The target, General stress protein 26 from Allobranchiibius (possibly one domain of it): MTSQAAHGSPVTQDDEARDTVWKLLDKARFCMMTTVDDNGRLVSRPMGVQQTDDDLLWFFAAADSPKVAELRADPRINLAFSDSDDFISLSGTAEVVHDPAKNRELWNKFAEAWLQAEPEDERVVLIKVTADTAEYWDTPAKPSRLVGIVRTLTTGEKPPGGDNKTVDL

The starting design, a 67-residue minibinder: SKEEEFEEFVQNNYFEEFKALYISKEDDELKIFIKFVKLYRDFFGGFDEDIFFSLFYLLVKALEKAQ

Computed backbone of the complex, before any changes:
Amino acid sequence: MTSQAAHGSPVTQDDEARDTVWKLLDKARFCMMTTVDDNGRLVSRPMGVQQTDDDLLWFFAAADSPKVAELRADPRINLAFSDSDDFISLSGTAEVVHDPAKNRELWNKFAEAWLQAEPEDERVVLIKVTADTAEYWDTPAKPSRLVGIVRTLTTGEKPPGGDNKTVDL
Amino acid sequence: SKEEEFEEFVQNNYFEEFKALYISKEDDELKIFIKFVKLYRDFFGGFDEDIFFSLFYLLVKALEKAQ
């Protein structure tokens, strides 16, 4: 069974589900970050994830970018992660910080290339996301989806469903 | 739009080079990123990070699909 039946799952305190969410987040390179603009609209853009740590996600941003102003005015945030096998919808709050020590800790060759600044530069801020809840859809191994469909048609067994849980983070 | 012109410019002039870098696998993503930043800055004369990352994401997805 796919994601339709799993959408809006009850929030759980399951330690295994929490571990699964953080493992999936640790592999993520991109997400869609959704913020509230000054007209109350939900707006989104792709973002590169710099680090996941202790229920936090970190993103570099230019201090003068519209999303920074939006998050200062309304800290509510959604991060949507997707790749070929996994989906996560993460709800949380954001804080925009200028923290040269943390900038240096997270600094890498990608950041160096696109920001064209030093970690101490006031033009470089971090968006610190505190994750509140996450819902995830973690499908079974790819061969099992196809094999499961064939198995259902020939045996009457239902295909193995992917895992979907909403986790209090 | 200027974004569509850039996509076409990259597709017509650089995609095979990006694909070759992607297949090489060693530091391929960083080399692709650095090259793309330079092309973006040269083409647009500036740098809007939201537009840049949306275009880079599309490049990465095109390279993954080509493999």
């Amino acid at each position: 069974m796919t994601s339709q039946a799993a959408h809006g799952s009850p929030v759980t305190q399951d330690d295994e589900a929490r571990d699964t969410v953080w493992k999936l987040l640790d592999k993520a390179r991109f997400c869609m970050m959704t913020t509230v603009d000054d007209n109350g609209r939900l707006v989104s853009r792709p973002m590169g994830v710099q680090q996941t740590d202790d229920d936090l996600l970190w993103f570099f941003a230019a201090a003068d970018s519209p999303k920074v102003a939006e998050l200062r005015a309304d800290p509510r945030i959604n991060l949507a992660f997707s790749d070929s096998d996994d989906f996560i919808s993460l709800s949380g709050t954001a804080e925009v910080v200028h923290d040269p020590a943390k900038n240096r800790e997270l600094w890498n060759k990608f950041a160096e290339a696109w920001l064209q600044a030093e970690p101490e530069d006031e033009r470089v801020v971090l968006i610190k996301v505190t994750a509140d809840t996450a819902e995830y859809w973690d499908t079974p191994a790819k061969p099992s989806r196809l094999v499961g469909i064939v198995r259902t048609l020939t045996t009457g067994e239902k295909p193995p469903g992917g895992d979907n849980k909403t986790v209090d983070l | 739009s200027k974004e569509e012109e850039f996509e076409e410019f990259v597709q017509n002039n650089y995609f095979e080079e990006f694909k070759a870098l992607y297949i090489s696998k060693e530091d391929d993503e960083l080399k692709i990123f650095i090259k793309f930043v330079k092309l973006y800055r040269d083409f647009f004369g500036g740098f809007d990070e939201d537009i840049f990352f949306s275009l880079f994401y599309l490049l990465v997805k095109a390279l993954e699909k080509a493999q």

The site centred on the target's W114, a helical tryptophan surrounded by F33 and V37 from the binder's second helix, F47 from the following loop, and E49 and F53 from the third helix. The second helix also covered target K109, F110 and A113, while the third lay across the target's strand residues F30 and P46. Binder E49 and D50 met a basic patch formed by target K67 and R45. All structures and binding effects described here were computed, and none was measured.

Q11M+S54F modified the starting binder, and its predicted affinity fell. Binder position 11 had no stable contact with either side chain, while F54 lay against target P46 as the serine had. The ring found no new partner and may have been too bulky, though the two replacements were not tested apart. Neither was kept.

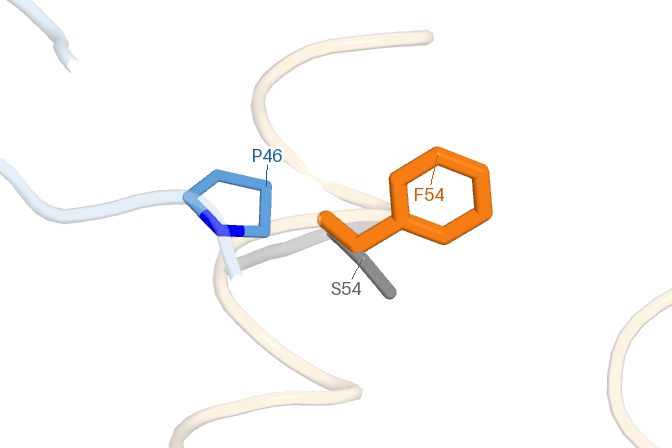
S54F beside target P46, with the old side chain gray, the new one orange and the target's residues blue. Throughout, dashed lines are the polar contacts of just the one model drawn; the text follows the consensus of the predictions, so the two can differ.

In the calculations, F47I appeared to compromise binding severely. From the binder's loop, F47 had rested against target W114, and with isoleucine the binder could not be placed reliably. A shorter, branched side chain probably could not reproduce the contact between two aromatic rings.

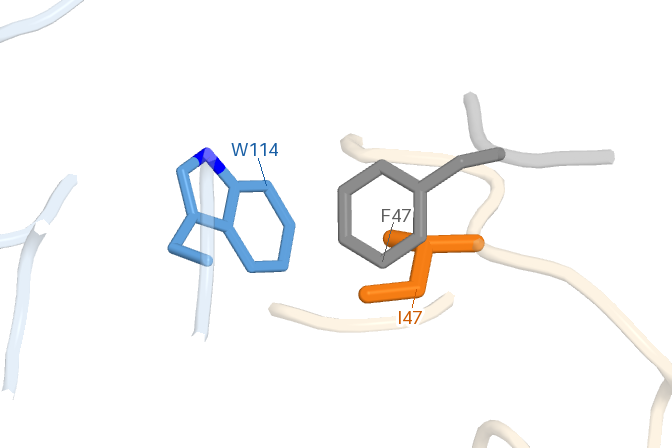
F47I with target W114.

Applied to the working design, still the starting sequence, E29D+E49D strongly disfavored predicted binding. Binder E29 had paired with target R29 and touched F110. Binder E49 had formed a salt bridge with target K67 and hydrogen bonds to S65 and the A62 backbone. No dependable complex emerged. Aspartate keeps the charge but is one methylene shorter, so reach may have mattered at either position or both.

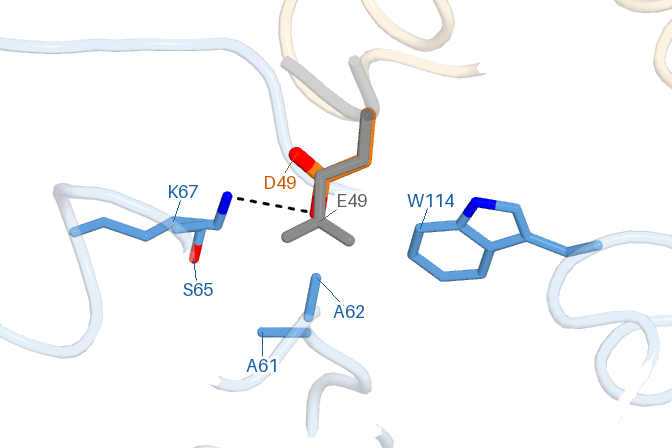
E49D among target A61, A62, S65, K67 and W114.

Once E49K was in the sequence, modelled affinity was far lower, and the binder's position became uncertain. The replacement put a positive charge where the glutamate had paired with target K67. Repulsion was a likely contributor, along with the loss of the carboxylate as a hydrogen-bond acceptor.

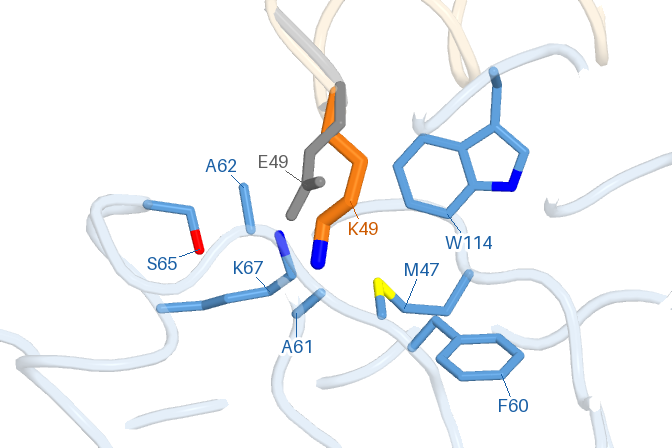
E49K overlaid on the earlier pose, near target A62, S65, K67 and W114.

When the binder carried R41S+Y57E, its expected affinity fell steeply. Binder R41 had hydrogen-bonded to the backbone of target W114 and leaned on Q116, while binder Y57 had covered target F30. Serine lacks arginine's reach, and glutamate is a poor partner for a phenyl ring. Either could explain why the variant found no convincing binding mode.

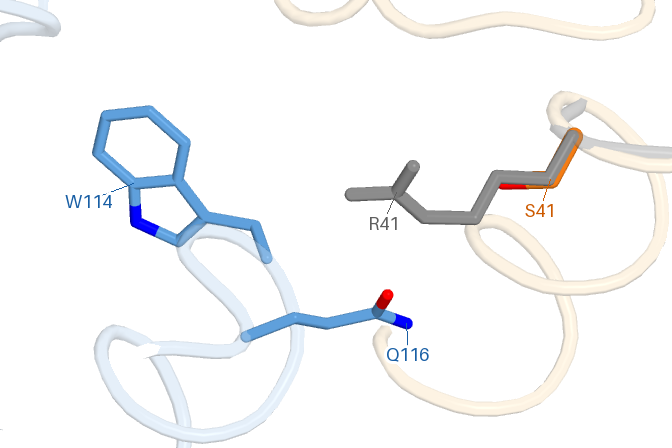
R41S overlaid on the earlier pose, with target W114 and Q116.

Introducing F53V sharply lowered predicted binding. Binder F53 had pressed against target W114 from the third helix, and without it the complex was poorly defined. Valine is much smaller and may have left a gap beside the indole.

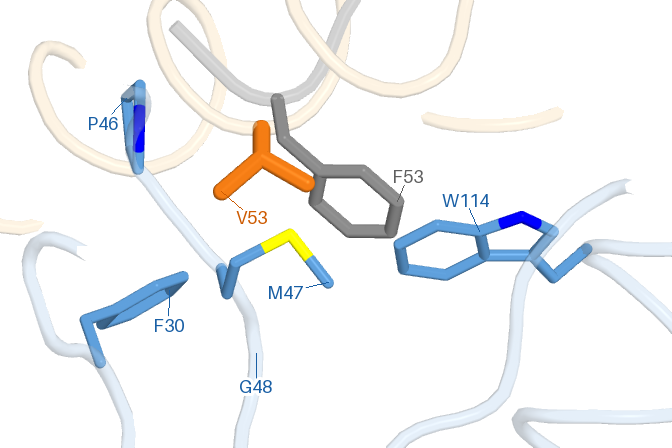
F53V among target F30, P46, M47, G48 and W114.

With the binder modified through F33L+E49L, computed affinity dropped a long way and no reliable arrangement remained. Binder F33 had spanned target F110, A113 and W114, a surface that leucine would probably cover less fully. At binder position 49, leucine could supply neither the salt bridge nor the side-chain hydrogen bonds. The two effects could not be separated.

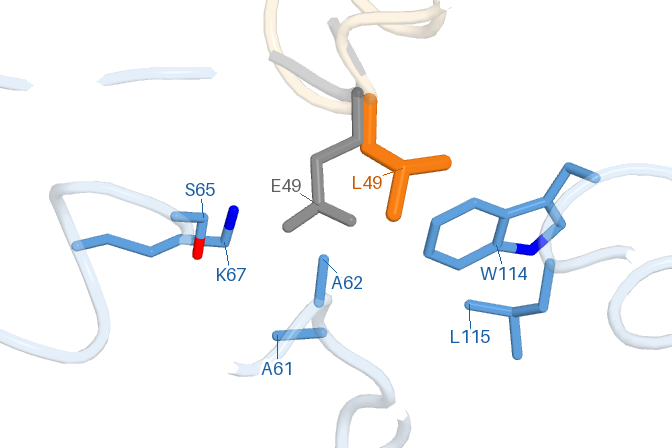
E49L overlaid on the earlier pose, near target A62, S65, K67 and W114.

By prediction, L30M+V37I compromised binding badly. Binder L30 had sat against target K109 and F110, and binder V37 against W114. Both replacements stayed hydrophobic, yet the binder no longer docked convincingly, suggesting that shape mattered at one or both positions.

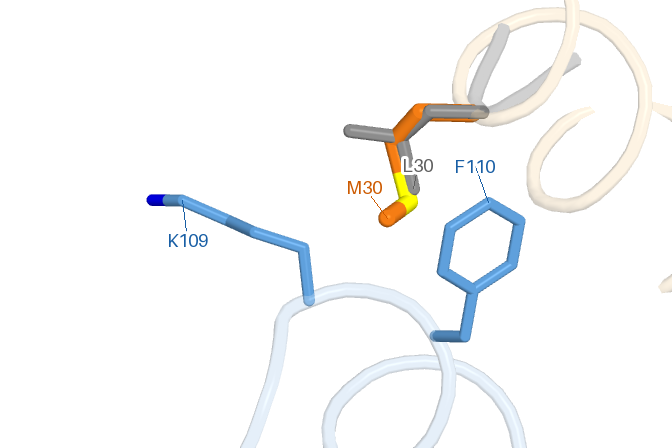
L30M overlaid on the earlier pose, with target K109 and F110.

Made in the working design, F33I heavily disfavored modelled binding and left the binder without a clear placement. This time the ring that touched target F110, A113 and W114 was removed alone. Hydrophobicity was apparently not enough, perhaps because isoleucine lacks the broad, flat face that suits this helical surface.

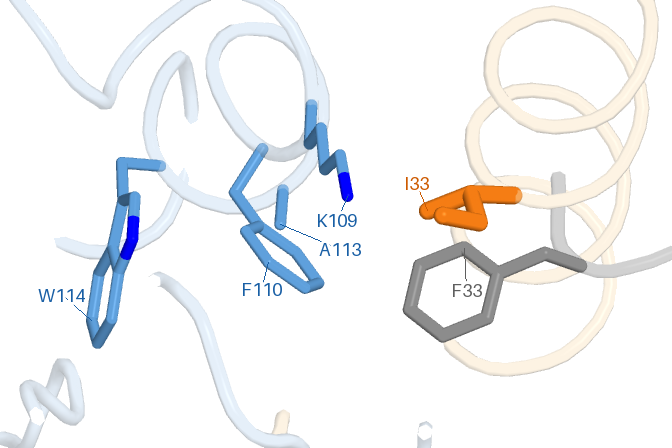
F33I beside target K109, F110, A113 and W114.

With F53L in place, predicted affinity was much lower, and again the docking was uncertain. Leucine is larger than valine and better suited to a helix, but it too failed to stand in for the binder's phenylalanine. Together, the two results pointed to a need for the ring's size or flatness against target W114.

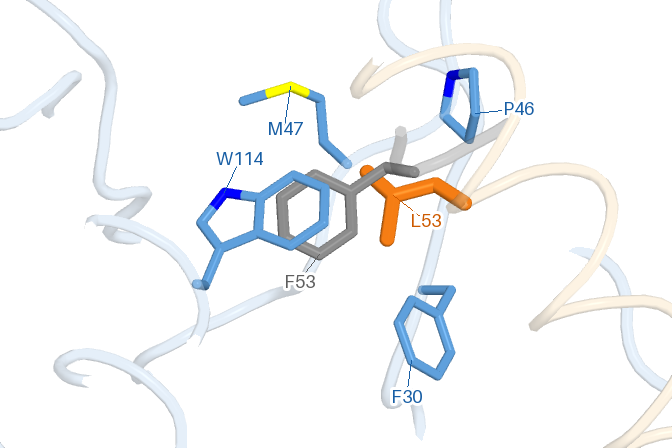
F53L with target F30, P46, M47 and W114.

When the binder carried E7R+I23V, its predicted affinity rose, and this became the working design. Neither binder position, 7 in the first helix or 23 in a loop, held a lasting target contact before or after. Elsewhere, binder E49 lost its hydrogen bond to target S65. The contacts did not explain the gain.

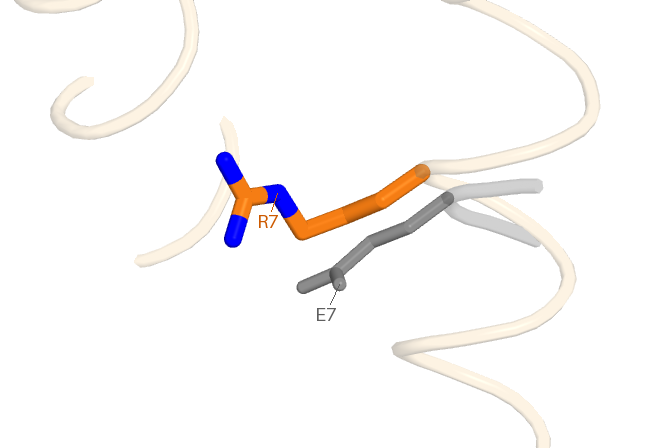
E7R, with no target residue close enough to be drawn.

Introducing I51K raised computed binding further, and it was carried forward. This position in the binder's third helix made no persistent target contact as isoleucine or lysine. A charged side chain may have suited the solvent better, but the contacts themselves offered no explanation.

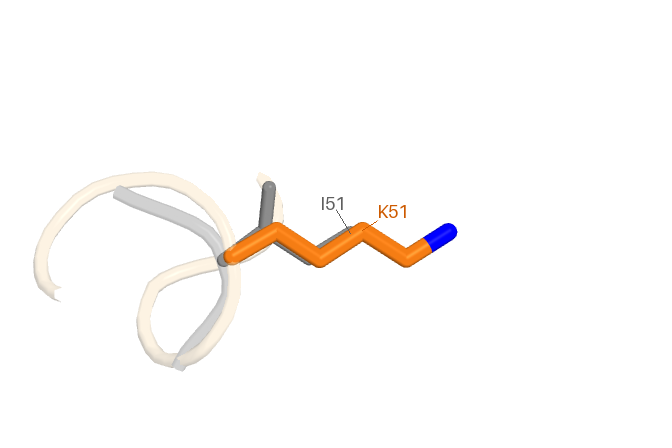
I51K, with no target residue near enough to show.

The binder was next modified through R41K+K61R, and its expected affinity held about steady. Binder K41 hydrogen-bonded to target Q116 in place of arginine's bond to the W114 backbone. Binder K61 had rested on target F30 in the working design, whereas R61 only grazed it. One polar contact may have compensated for another, and the pair was not adopted.

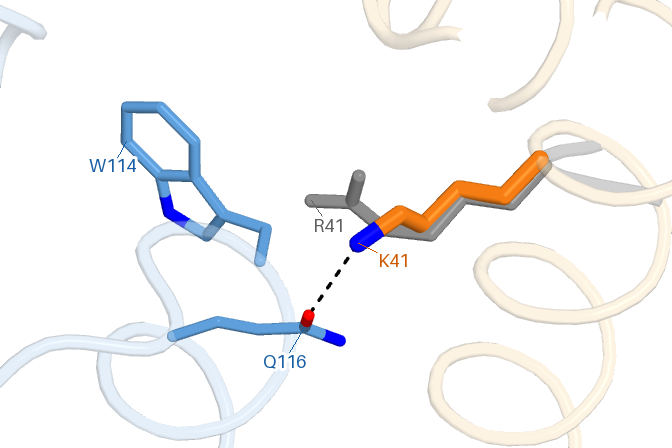
R41K with target W114 and Q116.

According to the calculations, E49K+K61S greatly weakened binding, leaving no trustworthy complex. The replacements removed both the binder's glutamate partner for target K67 and the lysine that lay on target F30. E49K had already been very damaging alone and could have accounted for the result, so the cost of K61S remained unknown.

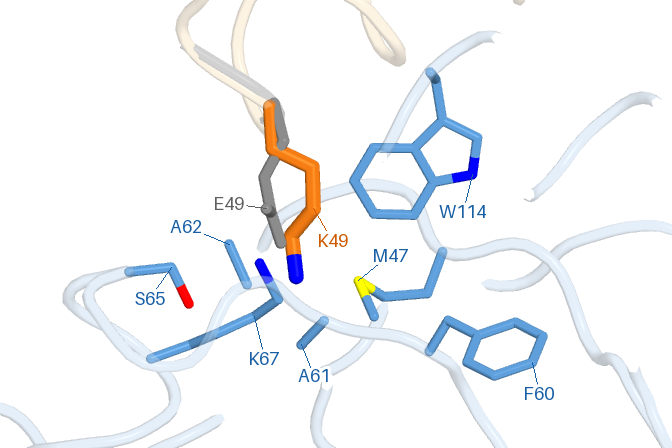
E49K superimposed on the earlier pose, among target A61, A62, S65, K67 and W114.

Applied to the working design, S54Y disfavored predicted binding. The tyrosine still met target P46, and binder V60 gained a contact with target F30, so more contact did not mean a better design. Along with the earlier design containing S54F, this suggested that a large ring fitted less well here than serine.

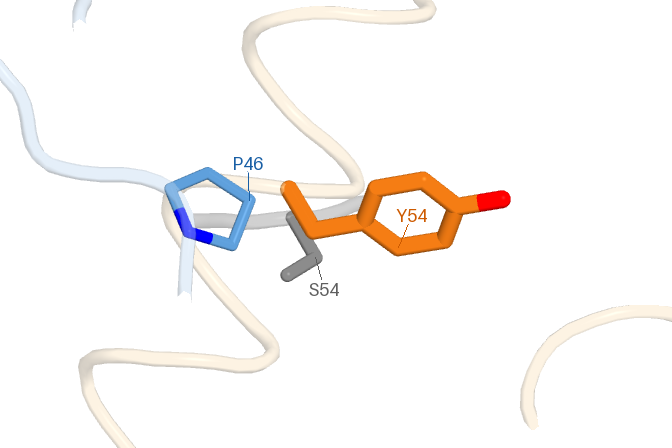
S54Y beside target P46.

Once S1D+Y22G was in the sequence, modelled affinity was higher, and both replacements joined the working design. Binder position 1 had no stable target contact either way, and the glycine gave up Y22's glancing touch on target R29. Nearby, binder E26 now settled against target F110. A more flexible loop may have let the second helix adjust, although neither replacement could be credited alone.

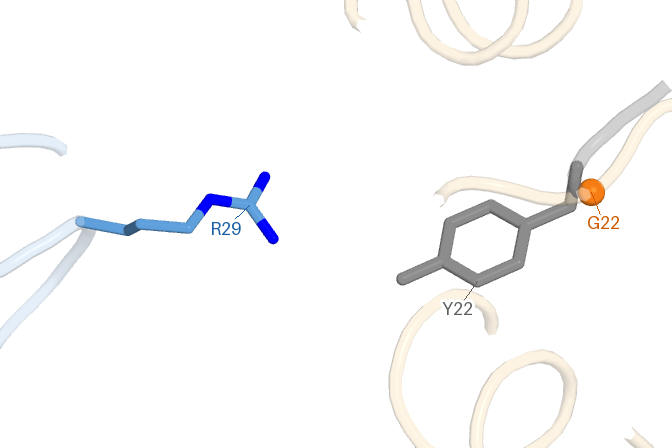
Y22G with target R29.

When the binder carried V37M, its computed affinity fell sharply. The methionine kept valine's contact with target W114 and also reached A113, and binder E49 gained a hydrogen bond to W114. However, binder R41 lost both its bond to the W114 backbone and its contact with target Q116. The longer side chain may have displaced the arginine, one helical turn away.

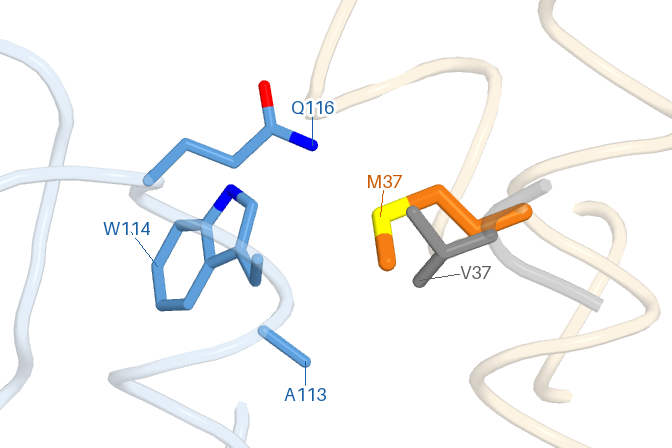
V37M near target A113, W114 and Q116.

Introducing E49Y greatly lowered predicted binding, and the binder had no well-defined seat. Its glutamate had bonded to the target's A62 backbone and paired with K67. Tyrosine is bulky and uncharged, and its hydroxyl was probably no substitute for a carboxylate in this polar spot.

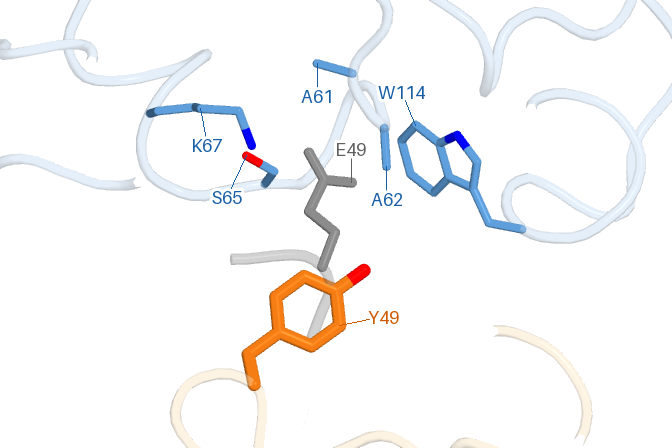
E49Y overlaid on the earlier pose, among target A61, A62, S65, K67 and W114.

The best design overall carried S1D+E7R+Y22G+I23V+I51K: DKEEEFREFVQNNYFEEFKALGVSKEDDELKIFIKFVKLYRDFFGGFDEDKFFSLFYLLVKALEKAQ

It was predicted to bind far better than the start, with a confidently modelled interface. None of its replacements made a steady target contact, and the central interface residues were all retained.

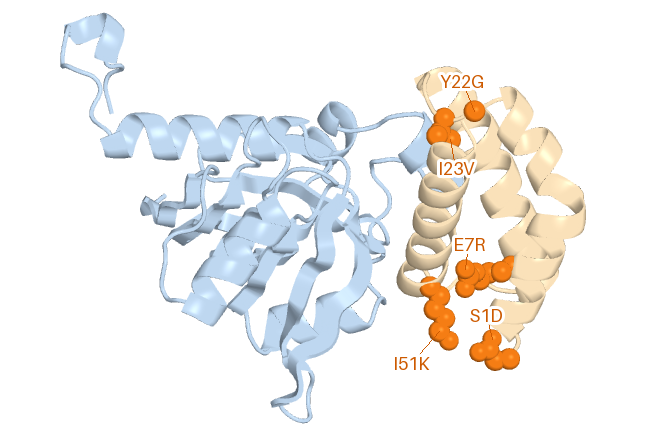
The whole final complex, with the target pale blue, the binder pale orange and the side chains that differ from the start as orange spheres.

Against this target, the predictions favored a closely fitted enclosure for W114: phenylalanines at binder positions 33, 47 and 53, and a compact valine at 37. They also favored glutamate at binder position 49, reaching target K67 and the A62 backbone. Less firmly, they supported a small residue at binder position 54 and a long hydrogen-bond donor at 41. The best design kept binder E29 paired with target R29, binder L30 on target K109 and F110, and binder Y57 on target F30 and P46, though these were changed only in combination. Binder D50, bridging target R45 and K67, was never varied.

The changes to avoid, by these predictions, were aliphatic substitutes for the central rings, extra bulk at binder positions 37 or 54, and loss or reversal of the charge at 49. The predicted gains came from keeping that core intact and varying positions outside it.